# Fitting a minibinder to a charged and nonpolar surface of an archaeal RNA-binding protein

The site on this RNA-binding protein from a Nitrososphaeria archaeon mixes acidic and basic side chains with aromatic and aliphatic ones, spread over strands, loops and helices. A binder has to cover nonpolar surface while leaving nearby charges either paired or in water. All structures and binding outcomes here come from computation, not from measurement.

Target sequence: MRGSSVRARAICYATESEERVARAVGNVLGVDVSRRARWFRTTGIFGEPLSVLEVELTGEEAAAAAERLLSLLREEELEERTERSGEGEVIHLRFDKQAAFQGKLVLGERDAIKVELRRVRT

Starting binder, 69 residues: MSEEREALRLLLEDLERGLRNPAAREARYQGRDESGEPDYPRDPRKPPLPVPTDEEVRAQIEALRRALA

Computed backbone of the complex, before any changes:
């Protein structure tokens, strides 16, 4: 499957642990992200620490993660979350960060781990 | 470089969501989830912060929009 990738992003607020946020993201992707995460670190409104975690998987790991995550959706739910273009498609998923930390994959809009599943059309 | 811009866009979207949903803003700064349940990623060693006003949030949104322009 050429061009397949999975990207996950999450915000780590000043009151949260980066290690715990990374664990939540790892639970979603089904991999340990501690050595893979890229962190964009900045400051918030009051100068407090604020960061964004990003992980990108390619190759077989991406295919495995995508297969697992897509199995959570019925066809019509998948279609609703698919963005199509001439070059391929991106499936947008949002997982509840609190549930993900506990090892539960729950789709949600609040304080979410944002996941993009990218596929290139042939 | 493009990854930094994407991170800034995510942060901008989060601030915009906080204007539409004050519970989301409160959760972010008080270390609670939006339903008042435990925030499991919370670091208990880190103190809660004051919740910013709408005007403070709007100022930060404007600053981020300029940085992304």
């Amino acid at each position: 499957m050429r061009g397949s990738s999975v990207r996950a992003r999450a915000i780590c607020y000043a009151t949260e642990s980066e290690e715990r946020v990374a664990r939540a993201v790892g639970n979603v992707l089904g991999v340990d992200v501690s050595r893979r995460a890229r962190w964009f670190r900045t400051t918030g409104i009051f100068g407090e620490p604020l960061s964004v975690l990003e992980v990108e998987l390619t190759g077989e790991e991406a295919a495995a993660a995508a297969e697992r995550l897509l199995s959570l959706l019925r066809e019509e739910e998948l279609e609703e979350r698919t963005e199509r273009s001439g070059e391929g498609e991106v499936i947008h998923l949002r997982f509840d960060k609190q549930a993900a930390f506990q090892g539960k994959l729950v789709l949600g809009e609040r304080d979410a781990i944002k996941v993009e599943l990218r596929r290139v059309r042939t | 470089m493009s990854e930094e811009r994407e991170a800034l866009r995510l942060l901008l979207e989060d601030l915009e969501r906080g204007l539409r949903n004050p519970a989301a803003r409160e959760a972010r700064y008080q270390g609670r989830d939006e339903s008042g349940e435990p925030d499991y990623p919370r670091d208990p060693r880190k103190p809660p912060l004051p919740v910013p006003t709408d005007e403070e949030v709007r100022a930060q949104i404007e600053a981020l929009r300029r940085a992304l322009a």

The binder has three helices, with a long loop between the second and third. Each variant is made from the reference, the best design so far, and compared with it. All mutations are in the binder.

## 1. Pro41Leu

Pro41, in the long loop, lies against target Glu16, Lys97 and Gln98 and makes a backbone hydrogen bond with target Ser17. With leucine, predicted affinity is higher, and this variant becomes the reference.

Leu41 keeps those contacts and also reaches target Arg20, Val21 and Phe101. The longer, branched side chain probably fills a hydrophobic recess that proline only partly occupies.

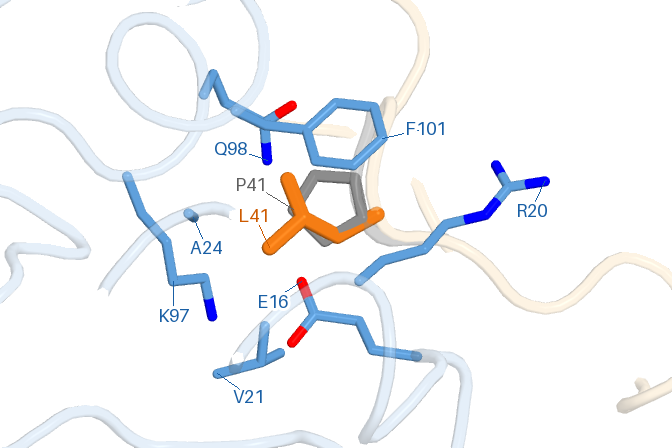
Pro41Leu, with the old side chain gray, the new one orange, and target residues including Arg20, Val21 and Phe101 blue. These views use one predicted model apiece and draw its polar contacts as dashes; only those that persist from model to model count as bonds in the text.

## 2. Asp39Ser

Nearby in the loop, Asp39 hydrogen-bonds to target Gln98 and sits against the like-charged target Glu16. The serine variant is predicted to bind better and is carried forward.

Ser39 retains the bond to Gln98 without touching Glu16, and binder Tyr40 gains a hydrogen bond to target Gln102. A small neutral side chain likely preserves the useful polar contact while relieving repulsion.

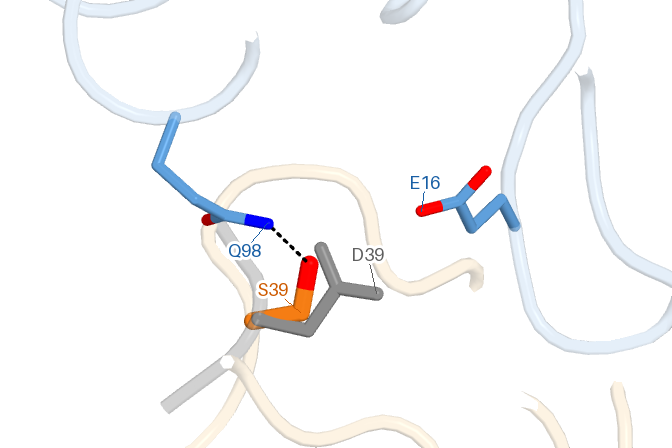
Asp39Ser beside target Glu16 and Gln98.

## 3. Leu15Ile and Glu34Gln

Leu15, in helix 1, only grazes target Ile45, while loop residue Glu34 forms a salt bridge with target Arg110. The variant scores far below the reference and is dropped.

Ile15 has no persistent target contact, and Gln34 hardly reaches Arg110. Binder Leu10 and Asp14 also lose packing against target Ile11 and Tyr13, respectively. A β-branched residue might unsettle helix 1, but the two mutations cannot be separated.

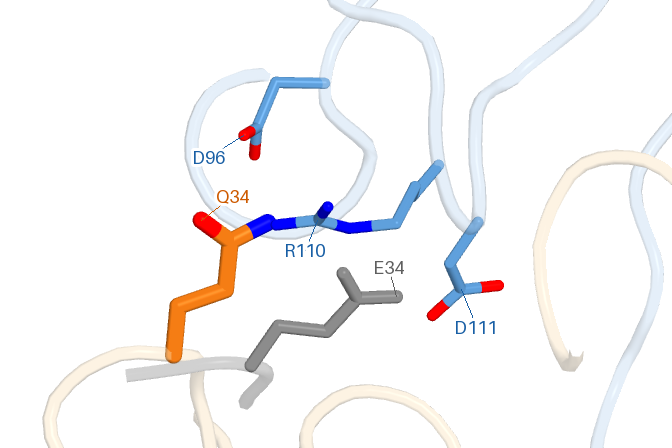
Glu34Gln near target Asp96, Arg110 and Asp111.

## 4. Leu15Tyr and Glu34Arg

The same positions change again: Leu15 at the edge of target Ile45, and Glu34 paired with target Arg110. Predicted affinity is about the same, so the reference stays.

Tyr15 rests on Ile45. Arg34 finds a salt bridge with target Asp96, though it also lies close to the positive Arg110. Gains and losses may cancel, but the original salt bridge appears dispensable, making its loss a doubtful explanation for variant 3.

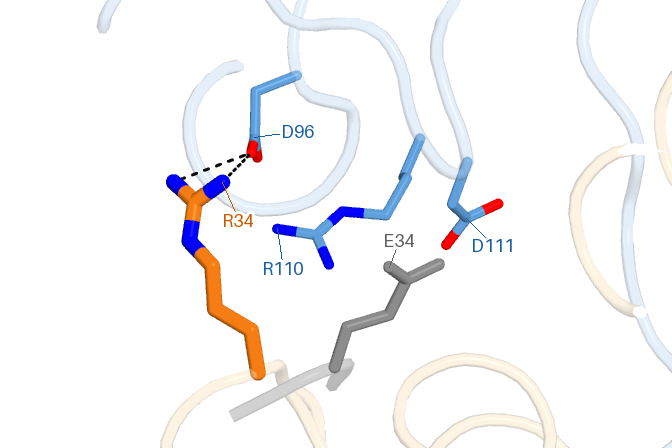
Glu34Arg among target Asp96, Arg110 and Asp111.

## 5. Asp14Ala

Asp14, in helix 1, touches target Ile11 and Tyr13 and hydrogen-bonds to the tyrosine. By the model, the alanine variant is about as likely to bind, and it is not adopted.

Ala14 makes only glancing contact with either residue. The lost bond may be worth little once the cost of stripping water from a carboxylate is paid, and alanine suits a helix well.

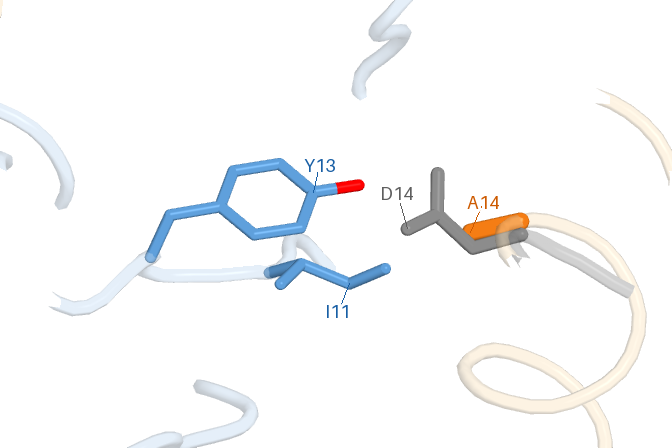
Asp14Ala next to target Ile11 and Tyr13.

## 6. Arg28Leu

From helix 2, Arg28 lies against target Tyr13 and hydrogen-bonds to it, while its backbone bonds to target Thr15. The leucine variant is predicted to bind much worse and is discarded.

Leu28 keeps the backbone bond and touches Tyr13 and target Asp111. Helix 1 loses packing at Leu11 and Asp14, and binder Asp14 now sits near the like-charged Asp111. A nonpolar side chain may fit this polar neighborhood poorly and disturb the adjacent helix.

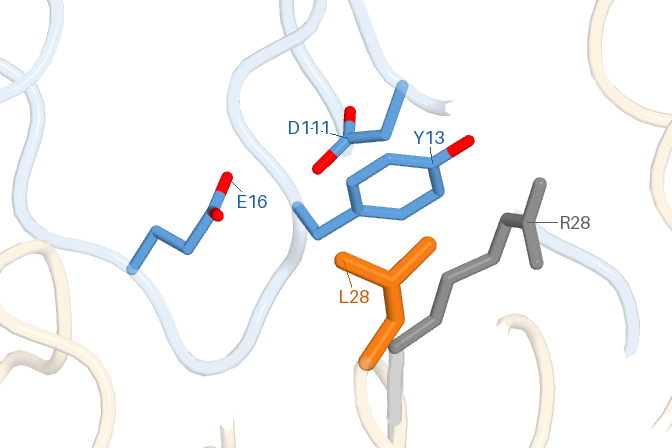
Arg28Leu with target Tyr13, Glu16 and Asp111.

## 7. Arg28Met

Methionine now replaces the arginine that contacts target Tyr13 and Thr15. Predicted affinity is much lower, and the reference keeps Arg28.

Met28 lies on Tyr13 but makes neither hydrogen bond. Binder Asp14 again loses packing on Tyr13 and approaches target Asp111. Since flexible methionine fares like branched leucine, their shared lack of polarity is a likelier cause than shape.

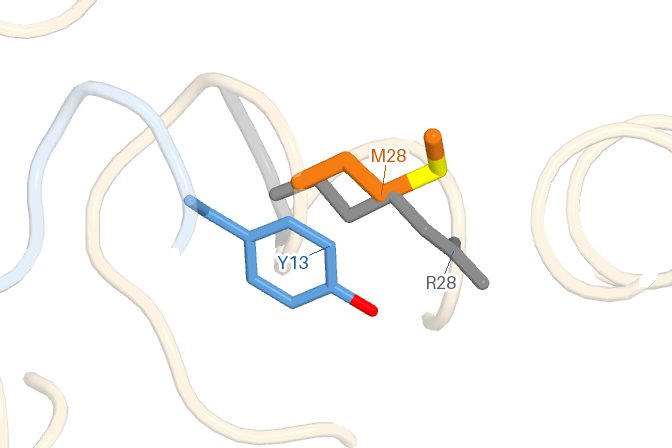
Arg28Met against target Tyr13.

## 8. Leu10Asp and Asp33Ala

Leu10, in helix 1, contacts target Ile11, Val52 and Lys114, and loop residue Asp33 touches target Gln98. This variant scores above the reference and replaces it.

Asp10 trades hydrophobic packing for salt bridges with target Arg9 and Lys114. Ala33 still touches Gln98, while binder Glu34 loses its salt bridge to target Arg110. Charge pairing at position 10 could explain the gain, but so could removing the carboxylate at 33.

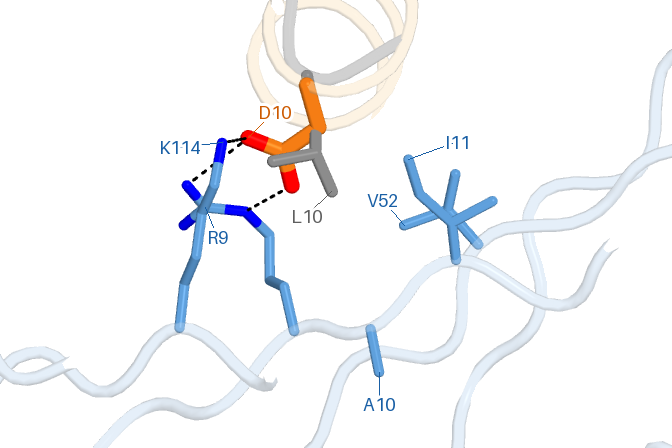
Leu10Asp among target Arg9, Ile11, Val52 and Lys114.

## 9. Glu6Met and Asp10Leu

In helix 1, Glu6 pairs with target Arg7 and Arg9 but is also near target Glu54 and Glu116. Asp10 pairs with target Arg9 and Lys114. The variant scores level with the reference and is not kept.

Met6 lies along Arg9, and Leu10 covers target Arg9, Ala10, Ile11 and Lys114. Nonpolar packing and reduced repulsion may offset the lost salt bridges. This also cautions against crediting Asp10 alone for variant 8.

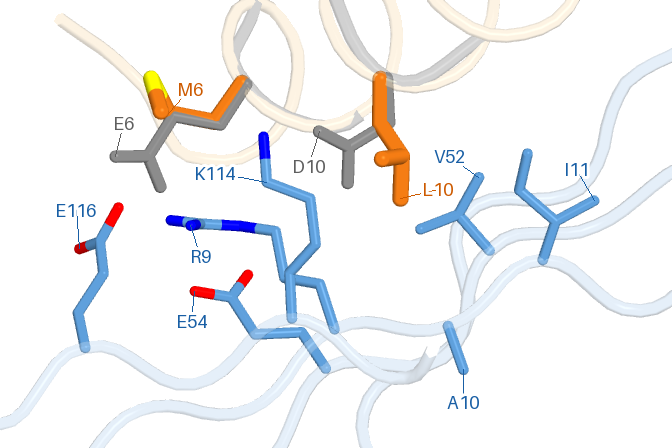
Glu6Met and Asp10Leu over target residues including Arg9, Ile11, Glu54 and Lys114.

## 10. Glu6Ile and Leu11Ala

Glu6, the partner of target Arg7 and Arg9, changes along with Leu11, which sits on target Ile11, Leu50 and Val52. By the model, this variant is far less likely to bind, and it is set aside.

Ile6 touches Arg9, Ala11 scarcely reaches the hydrophobic patch, and binder Leu8 loses contact with target Phe40. Because position 6 tolerated a nonpolar residue in variant 9, the space left by Leu11 is the likelier cause, though neither mutation is tested alone.

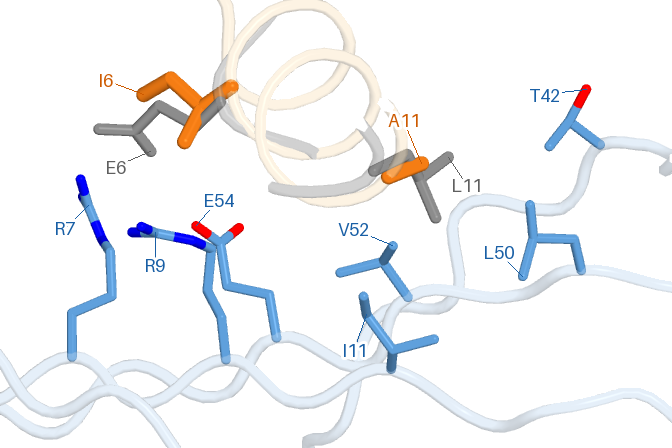
Glu6Ile and Leu11Ala with target residues including Arg9, Ile11, Leu50 and Val52.

## 11. Leu8Phe and Asp10Trp

Leu8, in helix 1, rests on target Phe40, and Asp10 bridges target Arg9 and Lys114. The aromatic pair is predicted to bind worse, leaving the reference in place.

Phe8 extends to target Thr42, and Trp10 spreads across target Arg9, Ile11, Arg94 and Lys114 without the salt bridges. Binder Glu3 and Glu6 lose some packing. The added bulk may change how helix 1 sits, but neither ring can be singled out.

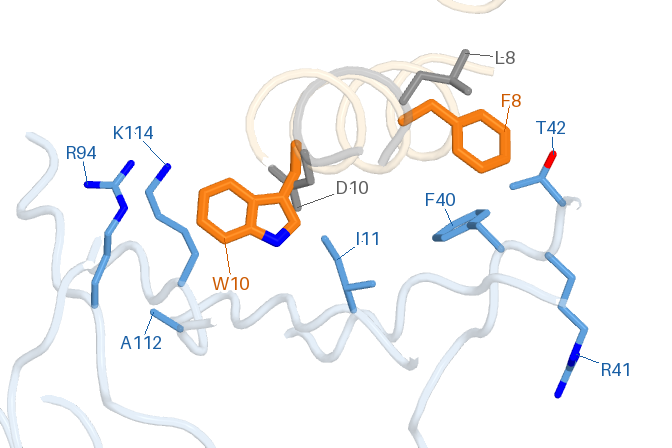
Leu8Phe and Asp10Trp near target Ile11, Phe40, Thr42, Arg94 and Lys114.

## 12. Glu13Met and Lys46Thr

Glu13, in helix 1, forms salt bridges with target Arg94 and Lys114. Loop residue Lys46 touches target Thr15 and bonds to the backbone of target Glu16. Predicted affinity is essentially unchanged, and neither mutation is retained.

Met13 only brushes the basic pair. Thr46 stays on Thr15 and bonds to the backbone of target Ala14 instead. The replacement bond may compensate for the old one, and the salt bridges may add little in competition with water.

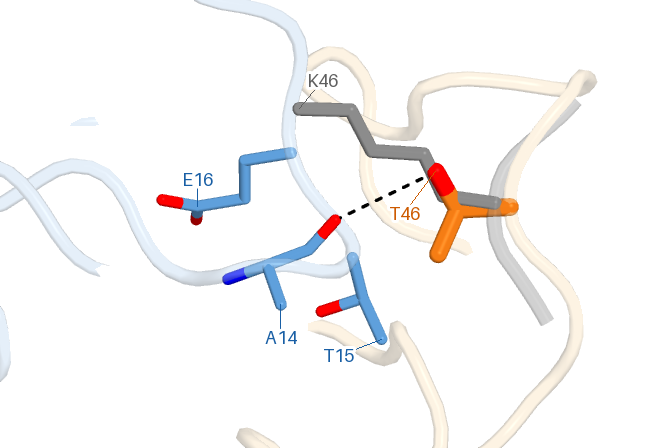
Lys46Thr beside target Ala14, Thr15 and Glu16.

## 13. Glu3Ser and Arg28Gln

Glu3, at the start of helix 1, pairs with target Arg38 but presses against the like-charged target Glu54. Arg28 contacts target Tyr13 and Thr15. Predicted affinity is higher, and both mutations enter the reference.

Ser3 gives up the salt bridge and hydrogen-bonds to Glu54, plausibly turning repulsion into attraction. Gln28 lies on Tyr13 without either of arginine's hydrogen bonds, so losing those bonds is unlikely to explain variants 6 and 7 fully. Polarity may matter more there, although each mutation's share of this gain is unknown.

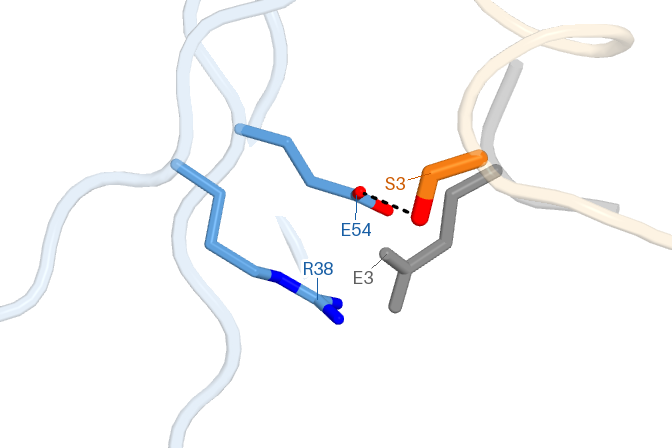
Glu3Ser near target Arg38 and Glu54.

## 14. Ala7Val

Ala7, in helix 1, sits against target Phe40 and Val52. With valine the binder is predicted to bind about equally well, and alanine stays.

Val7 touches the same residues. Binder Ser3 gains contact with Phe40 while binder Glu4 and Leu8 lose it, suggesting that the extra bulk redistributes packing without adding to it.

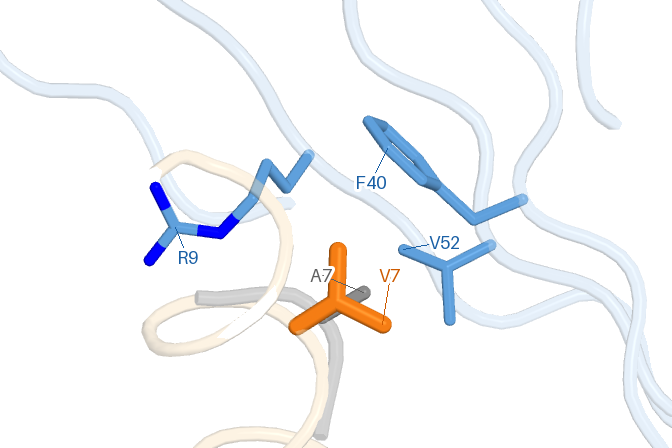
Ala7Val with target Arg9, Phe40 and Val52.

## 15. Glu13Asp and Leu41Glu

Glu13 pairs with target Arg94 and Lys114, while Leu41 occupies the recess at target Val21 and Phe101. The variant scores well below the reference, by a large margin, and is dropped.

Asp13 keeps both salt bridges. Glu41 holds the backbone bond to target Ser17, but loses target Arg20, Gln98 and Phe101 and brings a negative charge beside target Glu16. Together with variant 1, this points to position 41 as the probable cause.

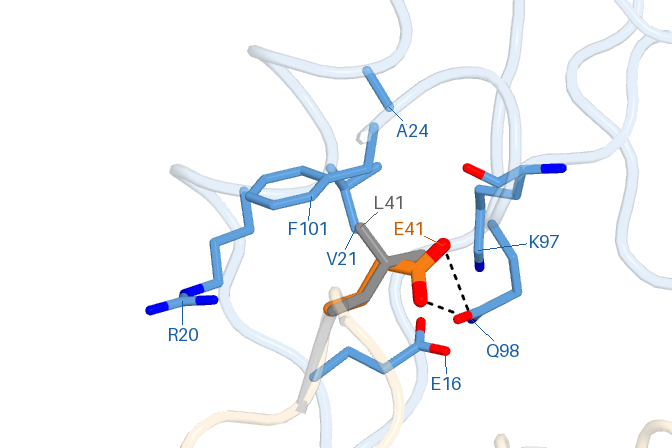
Leu41Glu among target Glu16, Arg20, Val21, Lys97, Gln98 and Phe101.

## 16. Ser3Trp

Ser3 hydrogen-bonds to target Glu54. The tryptophan variant is neither more nor less likely to bind, by the model, and is not taken forward.

Trp3 loses that bond but lies across target Arg38, Trp39, Phe40 and Glu54. Broader packing may balance the loss. Both side chains avoid placing a negative charge beside Glu54.

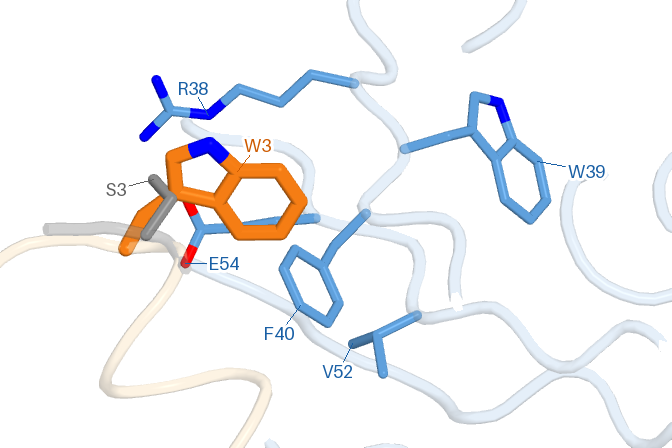
Ser3Trp over target Arg38, Trp39, Phe40, Val52 and Glu54.

## 17. Glu4Thr and Glu56Gln

Glu4, in helix 1, touches target Phe40, and Glu56, in helix 3, has only marginal contact with target Ile45 and Phe46. The variant scores on a par with the reference, which is retained.

Thr4 and Gln56 make much the same contacts as before. Neither glutamate had a charged partner on the target, which probably explains the indifference.

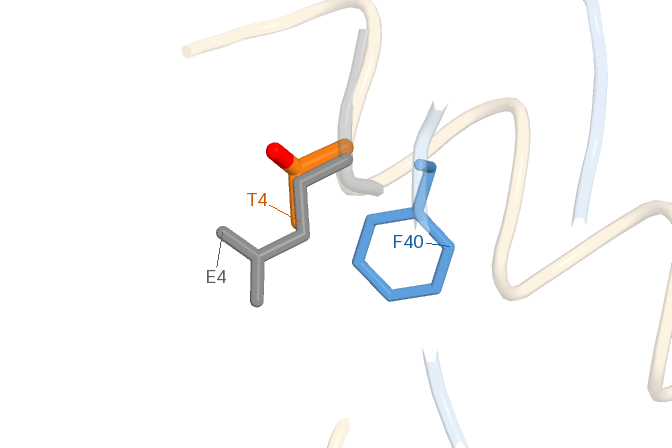
Glu4Thr beside target Phe40.

## The final design

Variant 13 is the best overall. It carries Glu3Ser, Leu10Asp, Arg28Gln, Asp33Ala, Asp39Ser and Pro41Leu, and is predicted to bind far better than the starting design, with a confidently modelled interface.

Final sequence: MSSEREALRDLLEDLERGLRNPAAREAQYQGRAESGEPSYLRDPRKPPLPVPTDEEVRAQIEALRRALA

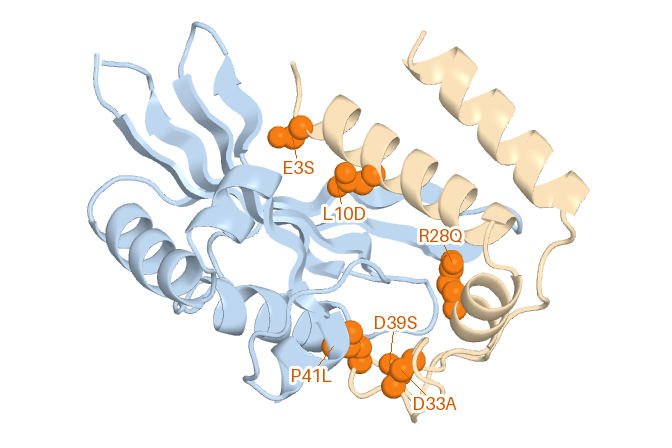
The final complex, with the target pale blue, the binder pale orange, and side chains that differ from the start as orange spheres.

## What this target wants from a binder

The predictions favor two hydrophobic anchors. Binder Leu41 fills the recess at target Val21 and Phe101, and has the direct support of a single mutation. Binder Leu11 covers target Ile11, Leu50 and Val52, with support only from a paired change. Around them, binder Ala7 and Leu8 meet target Phe40, binder Tyr40 meets target Phe101, and the long loop makes backbone hydrogen bonds with target Thr15 and Ser17. Binder Tyr29, Pro52 and Gln60 cover target Ile45 and Phe46, although those positions and Tyr40 remain untested.

Near the target's acids, the predictions favor neutral side chains: serine at binder position 39 by target Glu16 and, less certainly, serine or tryptophan at 3 by target Glu54. Position 28 appears to need a polar residue, such as glutamine or arginine. Salt bridges from binder positions 6, 10, 13 and 34 look replaceable.

The predictions argue against an acid at binder position 39 or 41, leucine or methionine at 28, shrinking Leu11, large aromatics at 8 and 10 together, and Ile15 combined with Gln34. Added contact area alone does not reliably raise predicted affinity, so the better guide is whether a side chain matches the shape and charge of its surroundings.